Side-chain choices for an antibody against a KH domain of poly(rC)-binding protein 2

A small protein domain offers an antibody little surface, and its nonpolar and charged groups lie close together. A binder has to bury the former without stripping water from polar groups for which it supplies no partner. The target here was such a domain, a KH domain of human poly(rC)-binding protein 2, and the binder was an antibody Fv.

Target sequence: TTSHELTIPNDLIGCIIGRQGAKINEIRQMSGAQIKIANPVEGSTDRQVTITGSAASISLAQYLI

Starting design: VH: EVQLVQSGAEVKKPGASVKVSCKASGYTFTNYAIHWVRQAPGQGLEWIGYIFPKVSFTTYRRKFQGRVTMTADTSTSTVYMELSSLRSEDTAVYYCAREERRLASGWLDYWGQGTLVTVSS VL: DVQVTQSPSSLSASVGDRVTITCRSSQSDLYSDGNDLLSWYLHKPGKAPQLLIYEASNRASGVPDRFSGSGSGTDFTLTISSLQPEDFATYYCQQAYSLSSTFGQGTKVEIK

A model of the two together, with the target as the first chain:
Amino acid sequence: TTSHELTIPNDLIGCIIGRQGAKINEIRQMSGAQIKIANPVEGSTDRQVTITGSAASISLAQYLI
Amino acid sequence: EVQLVQSGAEVKKPGASVKVSCKASGYTFTNYAIHWVRQAPGQGLEWIGYIFPKVSFTTYRRKFQGRVTMTADTSTSTVYMELSSLRSEDTAVYYCAREERRLASGWLDYWGQGTLVTVSS
Amino acid sequence: DVQVTQSPSSLSASVGDRVTITCRSSQSDLYSDGNDLLSWYLHKPGKAPQLLIYEASNRASGVPDRFSGSGSGTDFTLTISSLQPEDFATYYCQQAYSLSSTFGQGTKVEIK
Repeated sequence: TTSHELTIPNDLIGCIIGRQGAKINEIRQMSGAQIKIANPVEGSTDRQVTITGSAASISLAQYLI
Repeated sequence: EVQLVQSGAEVKKPGASVKVSCKASGYTFTNYAIHWVRQAPGQGLEWIGYIFPKVSFTTYRRKFQGRVTMTADTSTSTVYMELSSLRSEDTAVYYCAREERRLASGWLDYWGQGTLVTVSS
Repeated sequence: DVQVTQSPSSLSASVGDRVTITCRSSQSDLYSDGNDLLSWYLHKPGKAPQLLIYEASNRASGVPDRFSGSGSGTDFTLTISSLQPEDFATYYCQQAYSLSSTFGQGTKVEIK
């Protein structure tokens, strides 16, 4: 397994999480990847997102995001 | 620049299978999913499913599960949709379309010209 | 699956009229609390469908200013501010999710 990191603006992260986490949970299930969205960091306008899994799982998760 | 060119019209009998091709050009083929959508005479657009070629991931509308298979050939940048056990109600124009995505949302920005499949006894 | 209902199913209008088409989704609030999941398409007989609006309100490249989209949640609207002869066509909305995608039943815009 490997990891891939990307950053998403704080004001846009909700579009990926979805209401009650529905979108991000669907993306996790479909891709088979572990997806971690870091807690907000004071002074930063971005959230770090870490995708972990096989190369195929990471590729699909990135596409779905 | 982006083009999706589909194979020609088909006439089939009930119970047969059809395989429609969709050749992509003008973009990085493996980076975009290809969706299939059909329109029967007098009806609206009906989504069938998609394939994401980079990892050959597919998902199909439940109605078509078990009868449809989508495949991709990255060496020719071509997607195929095969529909089996054809019935007269499968008579339709079949379209392939490229999906662009942003922020976990998608839309179909480029479409093929359509392929008429006629199922008649 | 998500169901998407358009209104009206058809309409007759004259060149220059303002036309409004609505689309209602049965489940868009499961995946989004905003304006970003719905797209609109124009379809003329014998031609491939054409993307007009993506993410509820963004016009696709080359689409004239008279087309605008709005709405959020479960209710979305396509507006043609001044109908032109080339706008007589069938219009579809589409809601797309990772597991499914659904088109509305279509709205046929005819010349009066």

All structures and outcomes described here were predicted by computation at the binding interface, and none was measured. Numbering is sequential along each chain. Binder residues are marked VH or VL, and unmarked residues belong to the target.

The first candidate combined VH Asn31Asp in CDR-H1 with VL Tyr31Asp and VL Asp36Asn in CDR-L1. The starting design could not be placed reliably on the target, so none of its residues had known partners. Predicted binding deteriorated, and the mutations were dropped. The variant's placement was also uncertain, leaving no contacts to explain the result.

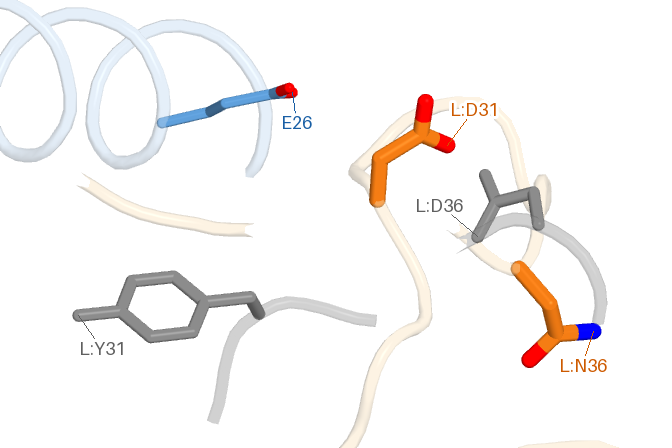
VL Tyr31Asp and VL Asp36Asn are shown with target Glu26, the old binder laid onto the new pose, with old side chains gray, new ones orange and target residues blue. Only one of the repeated predictions is pictured each time, with dashes for its possible hydrogen bonds; only those that persist from model to model count as bonds in the text.

VH Glu99Val replaced an acid in CDR-H3 with a small nonpolar group. Set against the start, this variant was modelled as a weaker binder. No dependable pose emerged to show why.

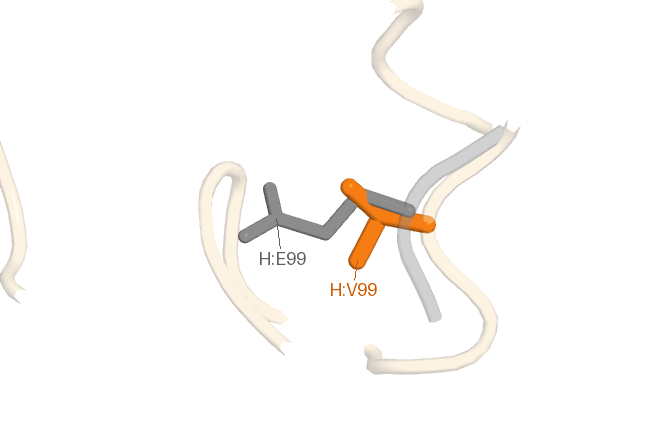
VH Glu99Val is shown with the old binder laid onto the new pose and no target residue close enough to draw.

VL Ser32Gln lengthened a polar side chain in CDR-L1. The candidate showed essentially no change in computed affinity from the start. Its binding mode remained unresolved, and the serine stayed.

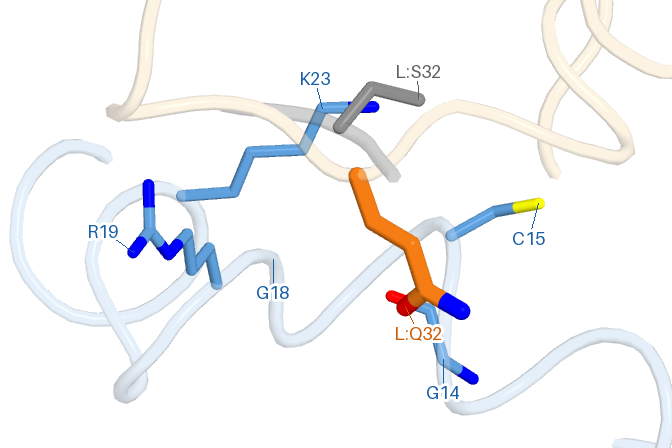
VL Ser32Gln is shown with target Gly14, Cys15, Gly18, Arg19 and Lys23.

VH Lys54Val removed a positive charge from CDR-H2. Introducing it lowered predicted affinity, again without interpretable contacts, so the start remained the best design so far.

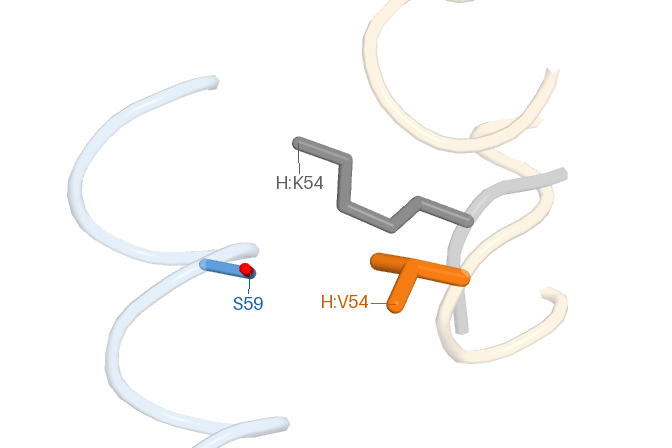
VH Lys54Val is shown with target Ser59.

The next candidate brought together VH Gly106Arg in CDR-H3, VL Asp36Asn in CDR-L1 and VL Tyr97Asp in CDR-L3. The computed verdict was an improvement, and all three were carried forward. The complex now had a credible pose: VH Arg106 hydrogen-bonded to the backbone of Tyr63, VL Asp97 formed a salt bridge with Lys23, and VL Asn36 grazed Leu12 and Cys15. The polar pairings plausibly fixed the orientation, although no single mutation could be credited.

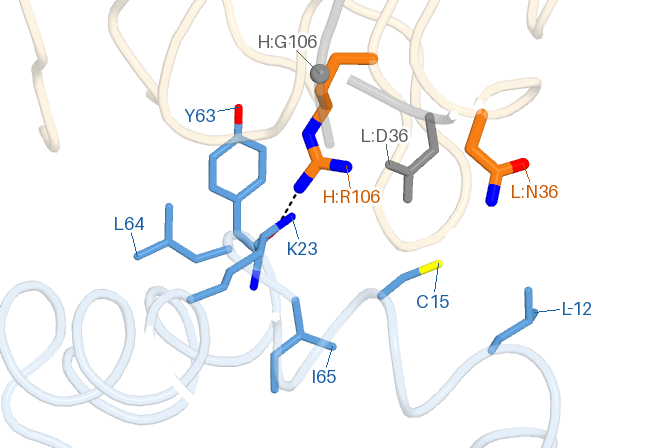
VH Gly106Arg and VL Asp36Asn are shown with target Leu12, Cys15, Lys23, Tyr63, Leu64 and Ile65.

VH Ala104Trp enlarged a CDR-H3 residue that had lightly touched Cys15 and Ile65. The predicted result was a loss against the best design so far. The indole packed against Cys15, Lys23 and Ile27, while VL Asp29 met Cys15 and replaced VL Asp97 as the salt-bridge partner of Lys23. The extra packing apparently did not repay this rearrangement.

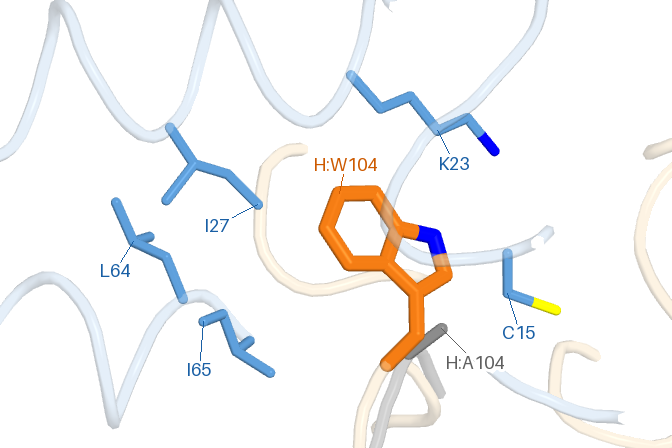
VH Ala104Trp is shown with target Cys15, Lys23, Ile27, Leu64 and Ile65.

Another candidate combined VH Glu99Leu, VH Arg106Gly and VL Asp29Ile. The glutamate had packed against Tyr63 and hydrogen-bonded to it, the arginine had bound its backbone, and the aspartate had rested on Arg19. Predicted binding deteriorated sharply, and the pose became unreliable. Removing the polar partners of Tyr63 was a likely cause, though the three effects could not be separated.

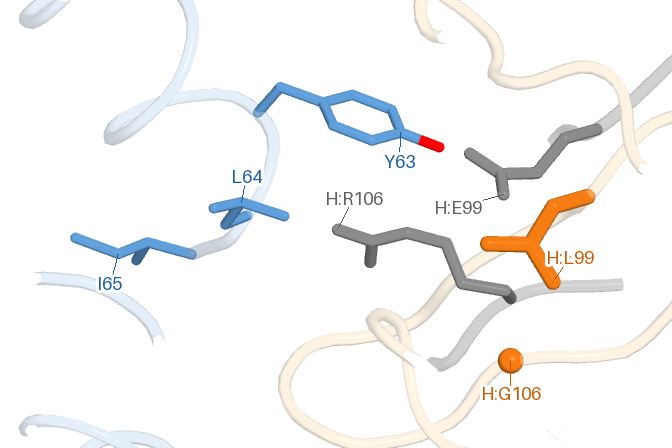
VH Glu99Leu and VH Arg106Gly are shown with target Tyr63, Leu64 and Ile65.

VH Ala104Glu put an acid in place of the methyl group beside Cys15 and Ile65. Set against the best design so far, the variant was a weaker binder in the model and could not be positioned with confidence. A carboxylate may have been costly to desolvate in this largely nonpolar spot.

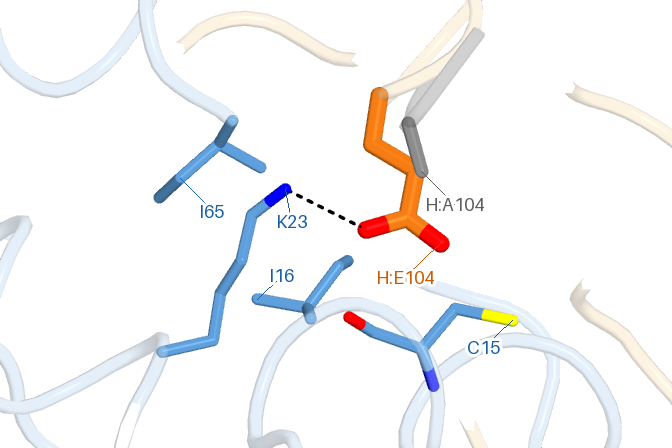
VH Ala104Glu is shown with target Cys15, Ile16, Lys23 and Ile65.

VH Phe57Tyr added a hydroxyl to a CDR-H2 ring that lay against the helical residues Met30, Leu60 and Leu64. The candidate showed about the same predicted affinity, and phenylalanine was retained. Tyrosine kept the same partners, which suggested that the ring mattered more than its substituent. Elsewhere, VL Tyr31 gained a backbone hydrogen bond with Cys15, while VL Leu99 lost its packing against Glu26 and Met30.

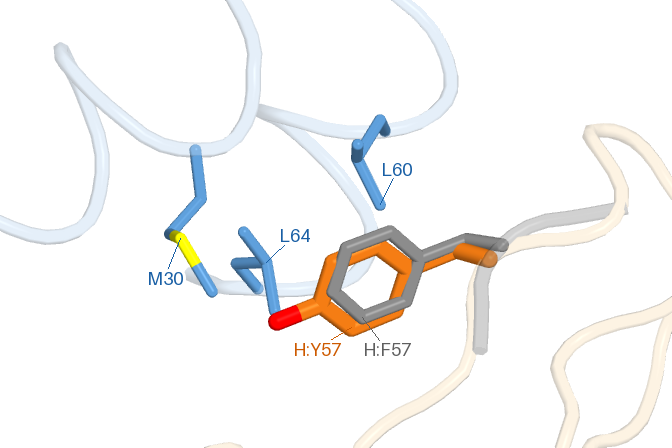
VH Phe57Tyr is shown with target Met30, Leu60 and Leu64.

VH Leu103Ile moved the branch point of a CDR-H3 side chain nestled against Ile8, Leu12 and Ile16. Introducing it raised predicted affinity greatly, giving a new best design so far. Isoleucine met the same nonpolar cluster, but neighbouring VH Ala104 gained a main-chain hydrogen bond with Ile65, while VL Leu99 lost its packing against Met30. Beta-branched residues favor an extended backbone, so isoleucine may have aligned the loop for that bond.

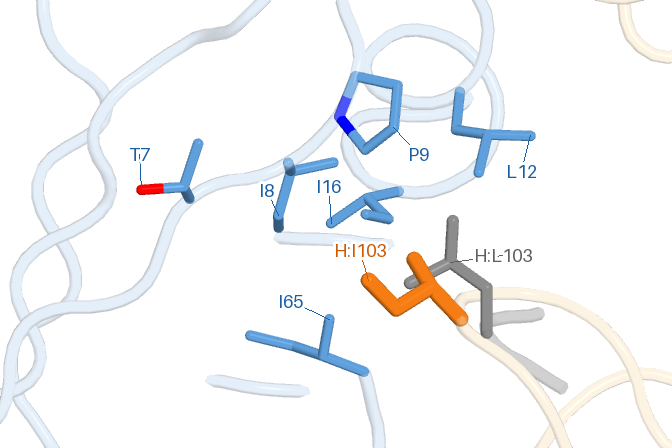
VH Leu103Ile is shown with target Thr7, Ile8, Pro9, Leu12, Ile16 and Ile65.

VL Asp29Leu replaced a CDR-L1 acid that by then only brushed Cys15. The computed verdict was severe impairment. Leucine found no consistent partner, and both VH Phe57 and VL Leu99 lost their packing against Leu64, although other residues gained contacts with Cys15 and Asp11. The aspartate may therefore have mattered indirectly, by shaping its loop or the seating of the Fv.

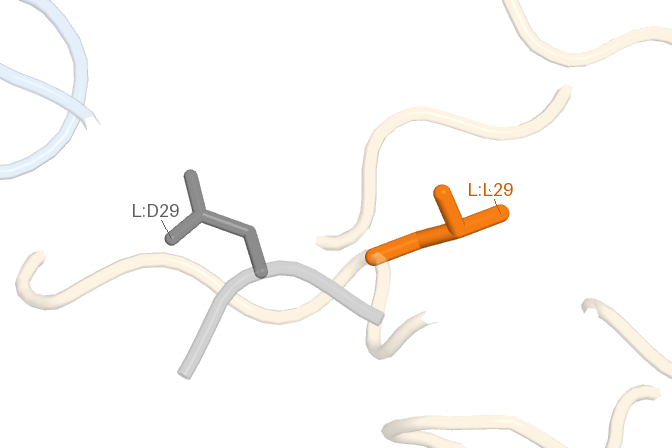
VL Asp29Leu is shown with the old binder laid onto the new pose and no target residue near enough to draw.

VL Asp97Glu added a methylene to the acid paired with Lys23. The prediction was a gain in binding, and the mutation was kept. The salt bridge persisted, VL Leu99 regained Met30, and VH Phe57 lost its packing against Leu64. The longer side chain perhaps reached the lysine while letting CDR-L3 settle more comfortably.

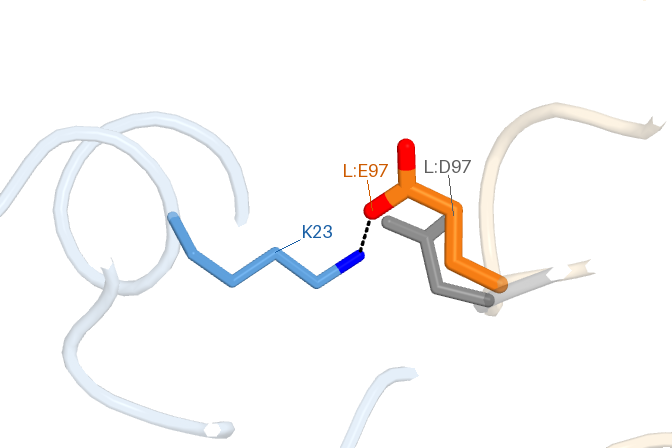
VL Asp97Glu is shown with target Lys23.

VL Tyr31Asp, this time alone, removed a ring that had lain against Gly14. Predicted binding deteriorated relative to the best design so far. The aspartate only skimmed Gly18, Arg19 and Gln20, forming no salt bridge. Glycine leaves the helix backbone open to a flat ring, and losing that fit probably outweighed new contacts made by VH Ala104, VH Arg106 and VL Ser32.

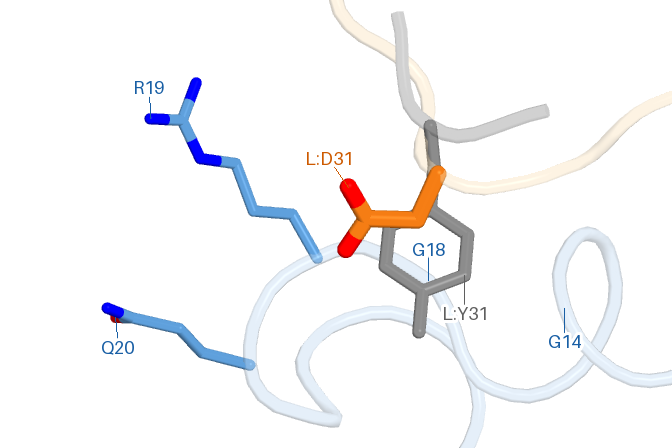
VL Tyr31Asp is shown with target Gly14, Gly18, Arg19 and Gln20.

VH Arg106Val replaced the residue that hydrogen-bonded to the backbone of Tyr63 and Leu64. Set against the best design so far, the variant was modelled as a far weaker binder, with no trustworthy pose. Valine lacks the reach and the side-chain donors of arginine, which likely explained the loss and agreed with the uncertain poses of designs bearing glycine here.

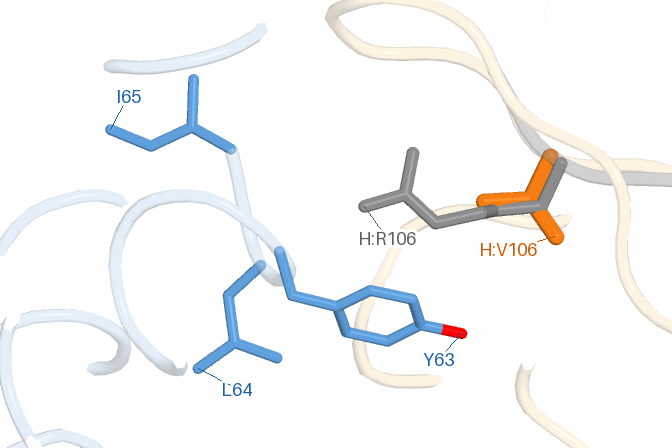
VH Arg106Val is shown with target Tyr63, Leu64 and Ile65.

The best design overall differed from the start by VH Leu103Ile, VH Gly106Arg, VL Asp36Asn and VL Tyr97Glu. It was predicted to bind far better than the start, with moderate confidence in the modelled interface.

Final design: VH: EVQLVQSGAEVKKPGASVKVSCKASGYTFTNYAIHWVRQAPGQGLEWIGYIFPKVSFTTYRRKFQGRVTMTADTSTSTVYMELSSLRSEDTAVYYCAREERRIASRWLDYWGQGTLVTVSS VL: DVQVTQSPSSLSASVGDRVTITCRSSQSDLYSDGNNLLSWYLHKPGKAPQLLIYEASNRASGVPDRFSGSGSGTDFTLTISSLQPEDFATYYCQQAESLSSTFGQGTKVEIK

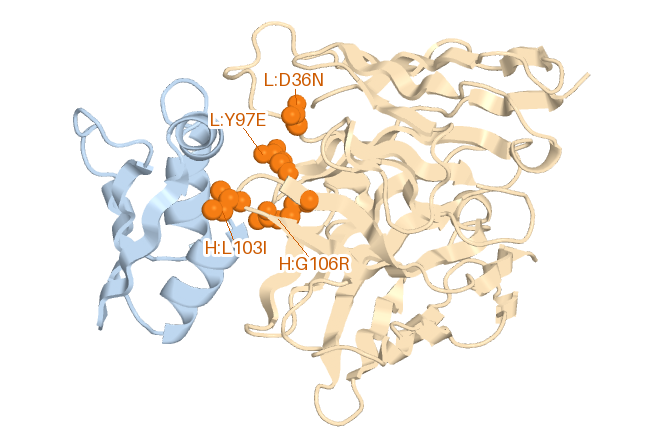
The whole final complex is shown with the target pale blue, the binder pale orange and the side chains that differ from the start as orange spheres.

The predictions favored nonpolar packing held in register by polar anchors. The anchors were arginine at VH 106 for the backbone of Tyr63 and Leu64, glutamate at VH 99 for Tyr63, and an acid at VL 97, preferably glutamate, for Lys23, which VL Ser98 also hydrogen-bonded. VH Ala33, VH Tyr50, VH Phe52 and VH Arg101 surrounded Tyr63, though they were never varied.

For packing, the models favored isoleucine at VH 103 against Ile8, Leu12 and Ile16, phenylalanine or tyrosine at VH 57 against Met30 and Leu60, and tyrosine at VL 31 over Gly14, while VL Leu99 covered Glu26, Met30 and Leu64. They disfavored a bulky or acidic replacement for VH Ala104, an aspartate at VL 31, and aliphatic replacements for VH Lys54, VH Glu99, VH Arg106 or VL Asp29.